# Substitutions in a minibinder against a NusB/RsmB/TIM44 domain-containing protein

The target was a NusB/RsmB/TIM44 domain-containing protein from unclassified Candidatus Gracilibacteria.

Target sequence: MKQNNRKRTRHFLFQKLYAKSFNNYNEETFLDSFYKNVFVFGIDEDYLSQMESLIEKKEEYLIYIFHKYAPKFDIKNTDIIYILPVFIGLTEMLYLKEEIPPKVSINEAIELSKLFGTETTKKVVNGILNKVFKDYDNLVKELEELNLKKGYSFFTK

Starting binder: NLTPGELMYKIALLALGAYYSDSKKEKEEILRKLQEIYKNSKDPKVRRLAQTHIDKVKRMIEEMDQ

Folding the sequences together gives this model.
């Protein structure tokens, strides 16, 4: 049960962020729409809180990275189902590296794409995150020199 | 009337429910809901996602019969 808490929390986080991308997000409505049996087991609340905060706080950098490694996609016209597994994986790789090995983050993001998306979703997630993994040191150095301004947002509408 | 994005979100909720359910009956109910979304939607993205999960849930049900 304990080894499943983080995986379940990634599923919950995915759905919560997806719901928050709508203009009419309401937490009570979200909880009512969430499948009733998912909360039978524990949630890793520290992971959830940390990831939700990081994704919203660092969104401009996550969008930058998505465009860098998937330049053919226009993020404003890309379904969020392709976006969220990438955002979750990137956030773990960039900010939770000491807690979660990067290869675990990649594998779990691919599992999110399999659970919620299509084969195309899986391919996009796999491609982006493996490019980030291979280019990690250069990417981190680049990010340290960037001062991105607030722009397009999935979550602040 | 749900937007295509809202329909894709509903499909994602159904997929999660099917994933966690240990009940063949619940999986079959989810399958019928996915098939209804597929039948009633004209949006290609919604239809593709629904079909993907229809196929996945069918495989889940088949594996329970082994």
């Amino acid at each position: 049960m304990k080894q499943n808490n983080r995986k379940r929390t990634r599923h919950f986080l995915f759905q919560k962020l997806y719901a928050k991308s709508f203009n009419n997000y309401n937490e009570e409505t979200f909880l009512d729409s969430f499948y009733k049996n998912v909360f039978v087991f524990g949630i890793d609340e520290d992971y959830l809180s940390q990831m939700e905060s990081l994704i919203e706080k660092k969104e401009e950098y996550l969008i930058y990275i998505f465009h860098k490694y998937a330049p053919k996609f226009d993020i404003k016209n890309t379904d969020i189902i392709y976006i969220l597994p990438v955002f979750i994986g990137l956030t773990e790789m960039l900010y939770l590296k000491e807690e979660i090995p990067p290869k675990v983050s990649i594998n779990e993001a691919i599992e999110l794409s399999k659970l919620f998306g299509t084969e195309t979703t899986k391919k996009v997630v796999n491609g982006i995150l493996n490019k980030v993994f291979k280019d990690y040191d250069n990417l981190v150095k680049e990010l340290e020199e960037l001062n991105l301004k607030k722009g397009y947002s999935f979550f602040t509408k | 009337n749900l937007t295509p994005g809202e329909l894709m979100y509903k499909i994602a909720l159904l997929a999660l429910g099917a994933y966690y359910s240990d009940s063949k009956k619940e999986k079959e109910e989810i399958l019928r809901k996915l098939q209804e979304i597929y039948k009633n939607s004209k949006d290609p993205k919604v239809r593709r996602l629904a079909q993907t999960h229809i196929d996945k849930v069918k495989r889940m049900i088949e594996e329970m019969d082994q």

All structures and binding outcomes below came from computation rather than experiment.

## Helix 3 and the middle of helix 1

The predicted outcome for p.His53Asn, relative to the starting binder, was a loss. In binder helix 3, His53 had rested against target Phe116 and hydrogen-bonded to its backbone. The variant could not be placed reliably, so the cause was uncertain, although the shorter asparagine may have covered that site less well. The starting binder remained the parent.

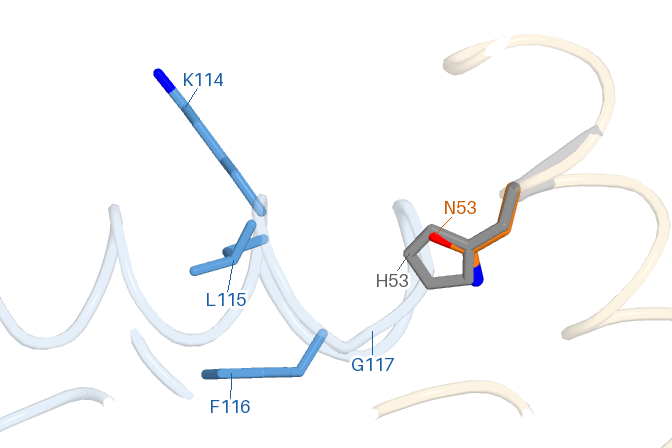
The p.His53Asn variant overlaid on the parent's pose near target Phe116 and Gly117, with the old side chain gray, the new one orange and target residues blue. Only one of the repeated predictions is pictured each time, with dashes for its possible hydrogen bonds; the text goes by what most predictions agree on, which may be fewer bonds.

The design combining p.Tyr9Asn, p.Leu13His and p.Leu49Tyr was predicted to bind better, and became the parent. The binder shifted, and in helix 1 its Asn9 kept only target Ala19 from the tyrosine's broad patch. His13 added a hydrogen bond to target Gln15 and reached Ser33 and Phe34. In helix 3, Tyr49 stayed against target Ile81 and bonded to the Phe116 backbone. No single substitution could be credited.

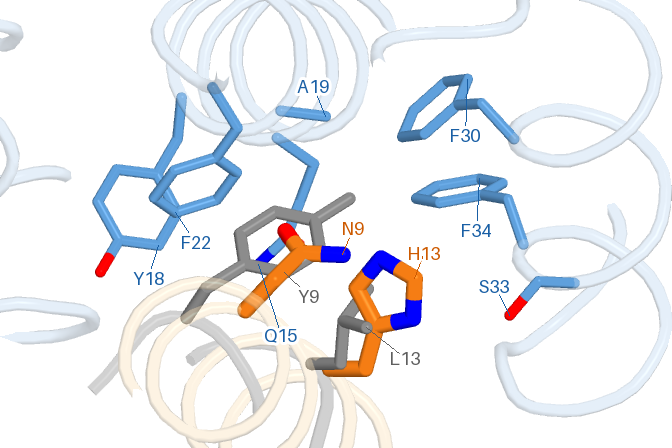
Substitutions p.Tyr9Asn and p.Leu13His beside target Gln15, Ala19 and Phe34.

The substitution p.Ala12Gly was a large predicted improvement and was carried forward. Binder Ala12 had made a backbone hydrogen bond to target Gln15, whereas Gly12 only grazed Gln15 and Phe116. Binder His53 also lost its hydrogen bond, so the contacts did not explain the gain. Removing the methyl group may have let helix 1 sit more comfortably against the target.

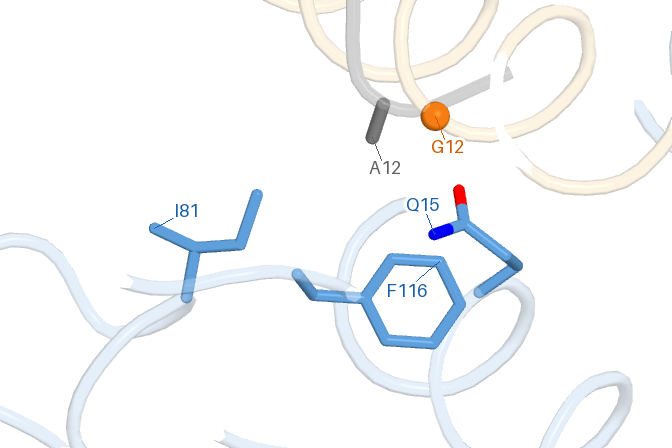
Substitution p.Ala12Gly with target Gln15, Ile81 and Phe116.

With p.Met8Lys and p.Gly12Ile in place, predicted binding was weaker than for the parent, which was retained. Lys8 kept the methionine's contact with target Tyr18 and added a salt bridge to Asp79, while Ile12 pressed against target Gln15, Tyr18, Ile81 and Phe116. However, binder His13 and Leu16 each lost contacts. The branched isoleucine may have propped the helix away from the surface.

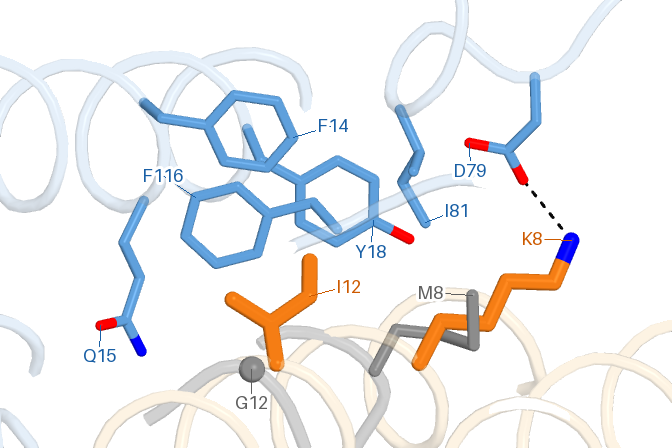
Substitutions p.Gly12Ile and p.Met8Lys among target Gln15, Tyr18, Asp79 and Phe116.

## Position 20 and the helix 1 face

The p.Tyr20Phe variant's predicted grip was far looser than the parent's. Binder Tyr20 had lain against target Arg8, Val38 and Phe39 and hydrogen-bonded to His11. In the variant the binder moved, and Phe20 settled on a different patch that included target Ala19, Phe22 and Asn24. Because only a hydroxyl had been removed, the bond to target His11 probably helped fix the binder's position.

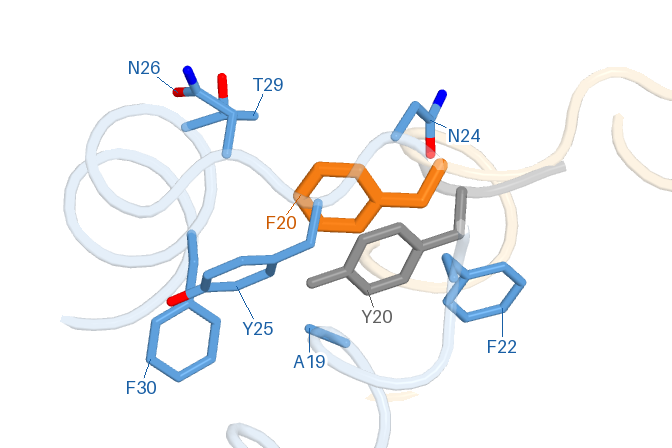
Substitution p.Tyr20Phe, with the parent overlaid on the new pose, near target Ala19, Phe22 and Asn24.

For p.Asn9Phe, p.Gly12Ile and p.Thr52Asp together, the predicted outcome against the parent was a loss. Phe9 traded the asparagine's hydrogen bonds with target Gln15 for nonpolar contact extending to Phe30. Asp52, replacing a threonine with no stable contact, only brushed target Tyr82 and Thr118. Ile12 again filled the space beside target Gln15 and Phe116, and binder His13 again lost target Phe30. Crowding at position 12 was a plausible shared cause, though it was not isolated.

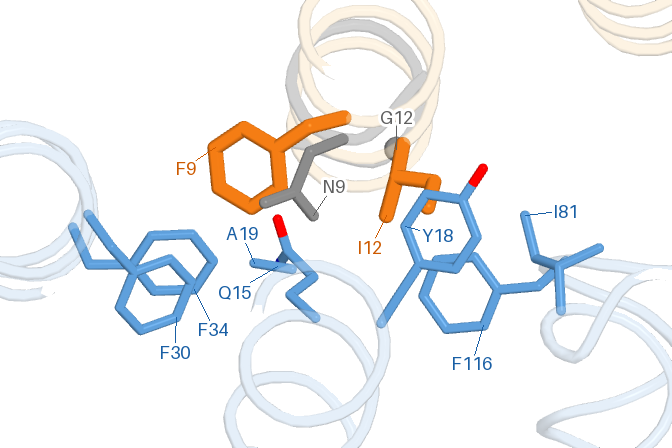
Substitutions p.Asn9Phe and p.Gly12Ile with target Gln15, Ala19, Phe30 and Phe116.

The pair p.Lys10Phe and p.Tyr20Ser was predicted to be far worse, and yielded no dependable binding geometry. Binder Lys10 had only skimmed target Ser33, which made position 20 the likelier cause. Serine has a hydroxyl, but is probably too short to reach target His11 and has no ring to lay against Val38 and Phe39.

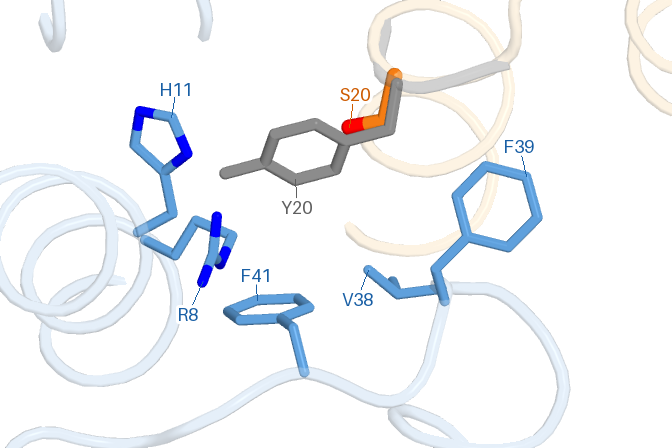
The p.Tyr20Ser substitution overlaid on the parent's pose near target His11, Val38 and Phe39.

Combining p.Met8Arg, p.Asn9Glu and p.Leu14Arg was a large predicted setback. Arg8 added a hydrogen bond to target Tyr18 and a salt bridge to Asp79. Glu9 lay against target Tyr18, Ala19 and Phe22, a largely nonpolar patch that would be expected to disfavor a charge. Arg14 gave up the leucine's contact with target Asn37. The binder also shifted, separating its Leu16 from target Val38 and Leu115, which may have outweighed the new polar bonds.

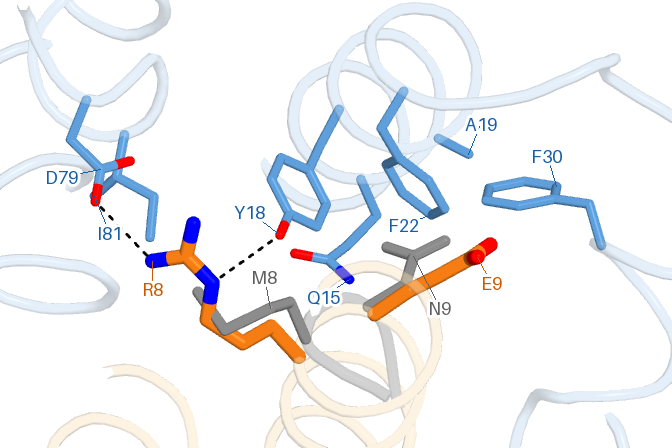
Substitutions p.Asn9Glu and p.Met8Arg beside target Tyr18, Phe22 and Asp79.

With p.Tyr20Phe, p.Lys33Asn and p.Tyr49Phe in place, predicted binding was much weaker than for the parent. The model gave no trustworthy placement. Binder Lys33, in helix 2, had made no lasting contact, but the two tyrosines had hydrogen-bonded to target His11 and the Phe116 backbone, respectively. Since p.Tyr20Phe alone had been very damaging, it could have accounted for this result.

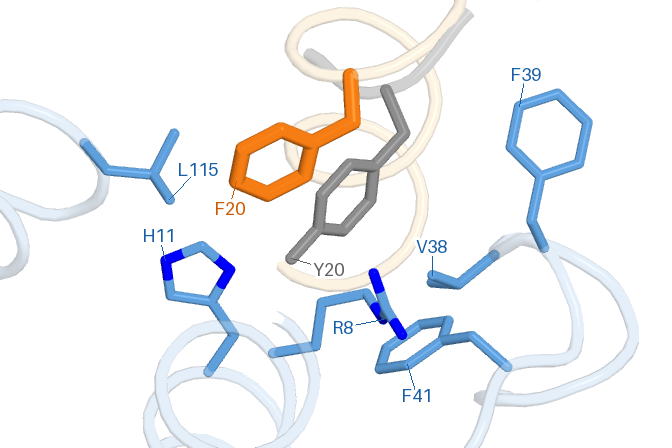
The p.Tyr20Phe substitution overlaid on the parent's pose near target Arg8, His11 and Val38.

## Contacts around target Phe34 and Phe116

The design with p.Leu14Asn, p.Glu26Asp and p.Tyr49Asn had a far looser predicted hold than the parent. Asn14 lost the contact with target Asn37, and Asp26 lost a marginal one with Phe39. Asn49 only approached target Ile81 and Phe116, where the tyrosine had provided packing and a hydrogen bond. Replacing two large side chains with small polar ones probably left nonpolar surface uncovered.

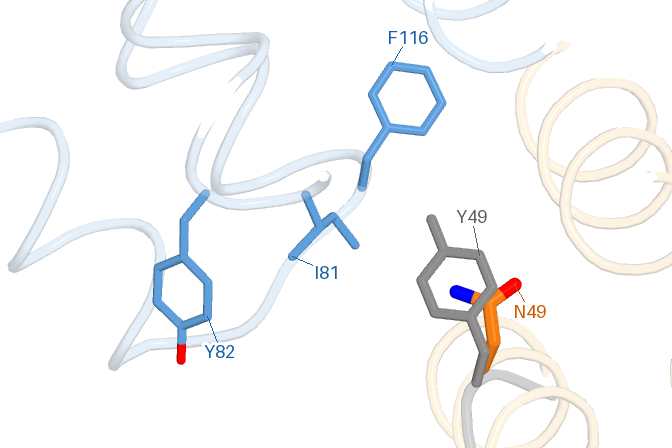
Substitution p.Tyr49Asn with target Ile81, Tyr82 and Phe116.

Measured against the parent in the model, p.His13Leu, p.Tyr19Lys and p.Lys33Phe produced a large predicted loss. Leu13 still touched target Gln15, Ser33 and Phe34, but lacked the histidine's hydrogen bonds to the latter two. Lys19 kept the tyrosine's contact with target Leu115 and added His11, placing a positive charge beside a hydrophobic side chain. Binder position 33 stayed off the interface. Either of the first two changes could plausibly have been costly.

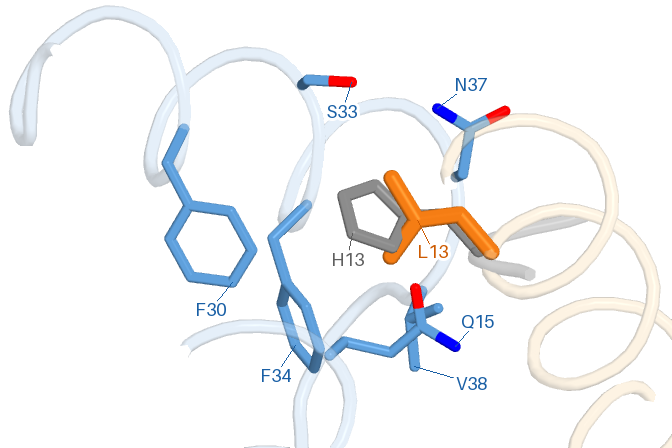
Substitution p.His13Leu beside target Gln15, Ser33 and Phe34.

The combination of p.Glu26Arg, p.His53Asn and p.Lys56Arg made no clear predicted difference, and the parent was kept. Arg26 only skirted target Lys36 and Asn37, and Asn53 lost the histidine's packing against target Phe116. Arg56 preserved the lysine's hydrogen bonds to the target backbone at Lys114, Leu115 and Gly117, and added packing against Leu115 and Phe116. The arginine may have compensated for the asparagine, or this parent may have depended less on His53 than the starting binder had.

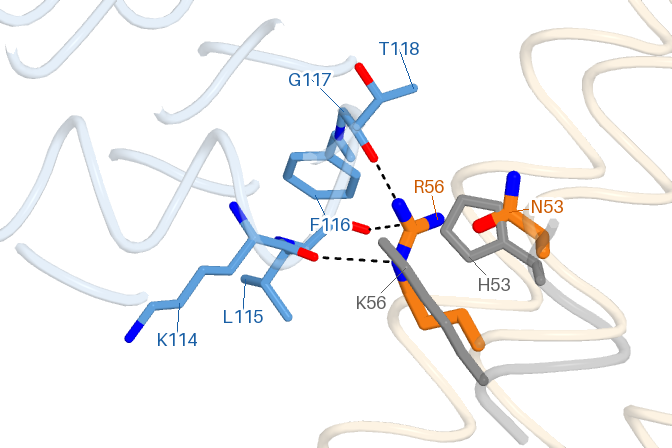
Substitutions p.Lys56Arg and p.His53Asn along target Lys114 to Thr118.

On its own, p.His13Leu was predicted to be a wash, and it was not adopted. Leucine exchanged the hydrogen bonds to target Ser33 and Phe34 and the Phe30 contact for a contact with Asn37, while binder His53 regained its bond to the target Phe116 backbone. The hydrogen bonds at position 13 therefore appeared dispensable. By inference, the earlier three-way loss owed more to p.Tyr19Lys or p.Lys33Phe, of which only the former lay at the interface.

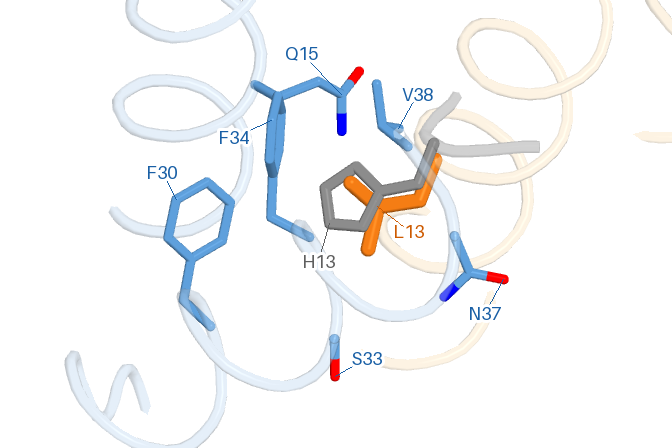
Substitution p.His13Leu with target Phe30, Ser33, Phe34 and Asn37.

With p.Gly12Pro in place, predicted binding was far weaker than for the parent. Pro12 met target Gln15, Tyr18 and Phe116 and made a backbone hydrogen bond to Gln15, yet more contact at this position again failed to help. Proline adds bulk where space seemed scarce, and its missing amide hydrogen may also have strained helix 1.

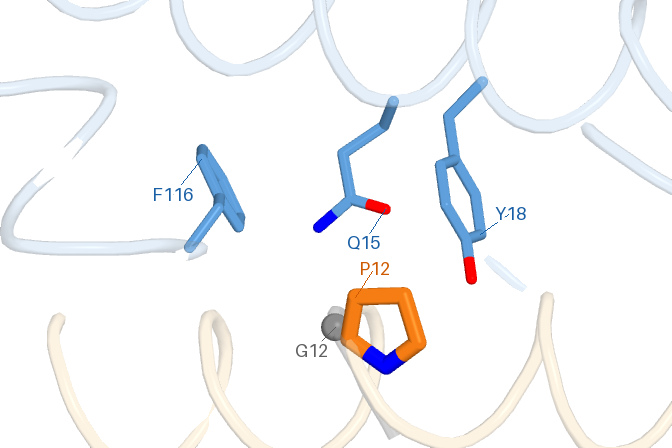
Substitution p.Gly12Pro among target Gln15, Tyr18 and Phe116.

The variant carrying p.Lys10Thr, p.Glu26Ile and p.His53Leu had a looser predicted grip than the parent. Thr10 stayed at the margin by target Ser33, and Ile26 made no persistent contact. Leu53 withdrew from target Phe116, and binder Lys56 lost its hydrogen bond to the target Leu115 backbone. Reduced coverage of Phe116 with nothing to replace it was a likely, though unisolated, cause.

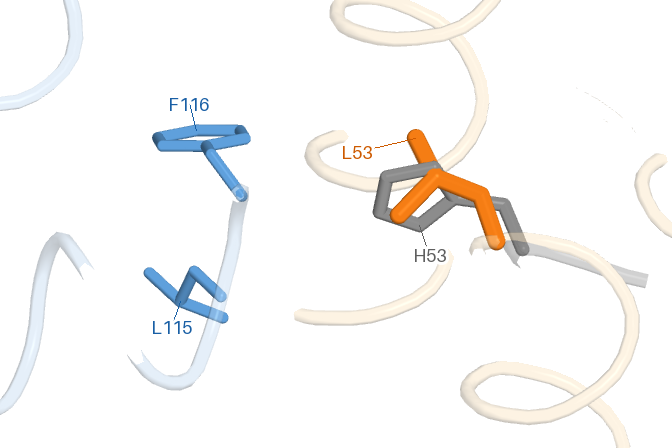
Substitution p.His53Leu beside target Leu115 and Phe116.

## Along the length of helix 1

The predicted outcome for p.Gly5Ser, p.Asn9Phe and p.Tyr49Leu was a gain, and this design became the parent. Where glycine had only grazed target Phe22, Ser5 made a backbone hydrogen bond to Tyr18. Phe9 spread across target Gln15, Tyr18, Ala19, Phe22 and Phe30, a surface well suited to an aromatic ring. Leu49 lay against target Ile81 and Gly117 without the tyrosine's bond to the Phe116 backbone, which binder His53 now engaged. The individual contributions were not separated.

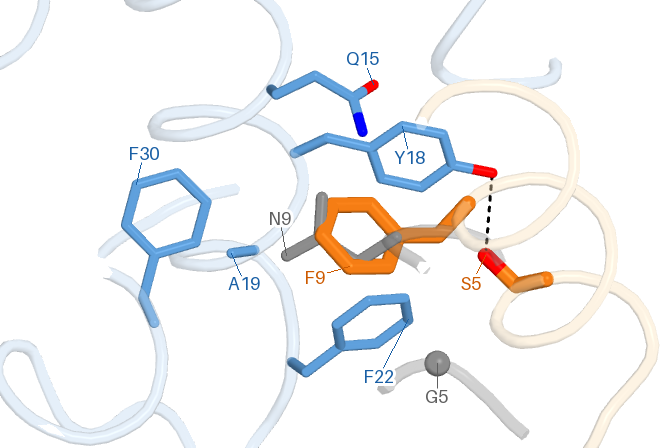
Substitutions p.Asn9Phe and p.Gly5Ser with target Tyr18, Ala19, Phe22 and Phe30.

The pair p.Ser5Glu and p.Gly12Leu was predicted to be far worse than this new parent. Glu5 lost the bond to target Tyr18 and leaned on Phe22 instead. Leu12 wedged against target Tyr18 and Phe116, while binder Lys45 and Leu49 lost target Asp79 and Gly117, respectively. This again suggested that bulk at position 12 displaced neighboring contacts, although the glutamate may have contributed.

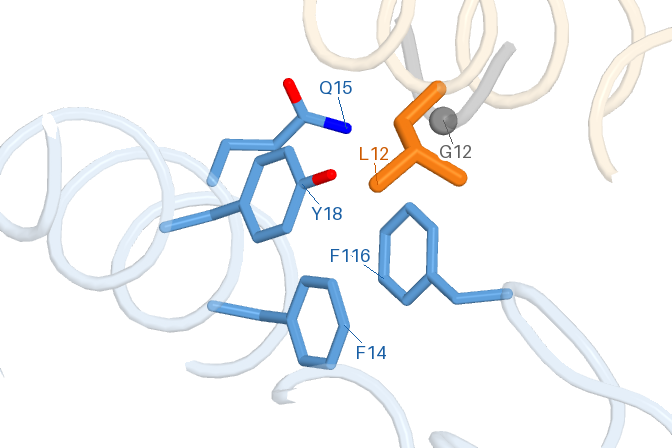
Substitution p.Gly12Leu among target Phe14, Gln15, Tyr18 and Phe116.

Together, p.Met8Lys and p.Gly17Arg were a predicted improvement and were retained. Lys8 kept the methionine's contact with target Ile81 and formed a salt bridge with Asp79, which binder Lys45 no longer touched. Arg17 extended along target Asn37 and Val38, which glycine had hardly reached, and may also have steadied the helix. Neither change was tested alone, but the result suggested that the earlier loss with Lys8 had come from the accompanying Ile12.

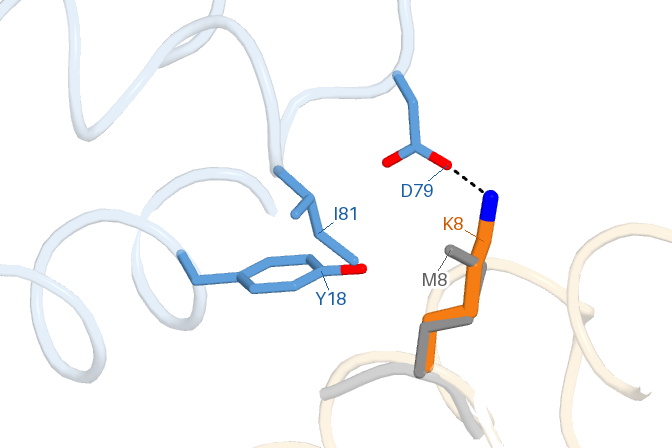
Substitution p.Met8Lys with target Tyr18, Asp79 and Ile81.

## What the target asks of a binder

That last design was the best overall, with a confidently modelled interface and far better predicted binding than the start. Its net substitutions were p.Gly5Ser, p.Met8Lys, p.Tyr9Phe, p.Ala12Gly, p.Leu13His and p.Gly17Arg.

Final binder: NLTPSELKFKIGHLALRAYYSDSKKEKEEILRKLQEIYKNSKDPKVRRLAQTHIDKVKRMIEEMDQ

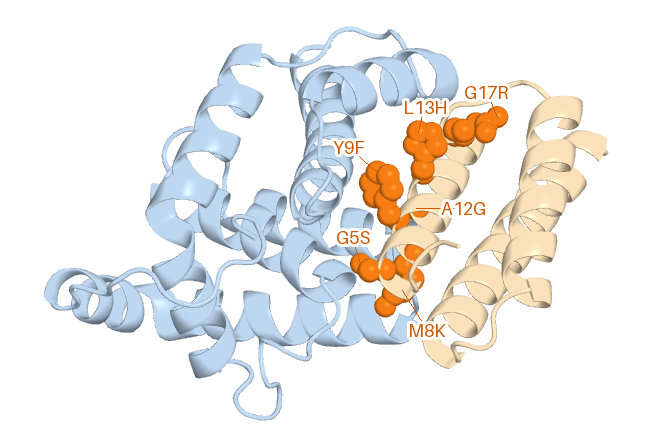
The final complex, with the target pale blue, the binder pale orange and side chains that differ from the start as orange spheres.

The predictions most clearly favored two features of binder helix 1: glycine at position 12, facing target Gln15 and Phe116, and tyrosine at position 20, bonded to target His11. Between them, Leu16, which was never varied, covered target Phe34, Val38, Leu115 and Phe116. On evidence from combined substitutions, the predictions also favored an aromatic ring at position 9 over target Tyr18 and Phe22, tyrosine at 19 beside target Leu115, serine at 5, lysine at 8 near target Asp79, and arginine at 17. Position 13 accepted histidine or leucine.

In helix 3, the predictions favored leucine or tyrosine at position 49, histidine at 53 against target Phe116, and lysine or arginine at 56 to bond with the target backbone around Lys114. They argued against any larger residue at position 12 and against losing either the ring or the hydroxyl at 20. More tentatively, they disfavored charges at positions 9 and 19 and a small polar residue at 49.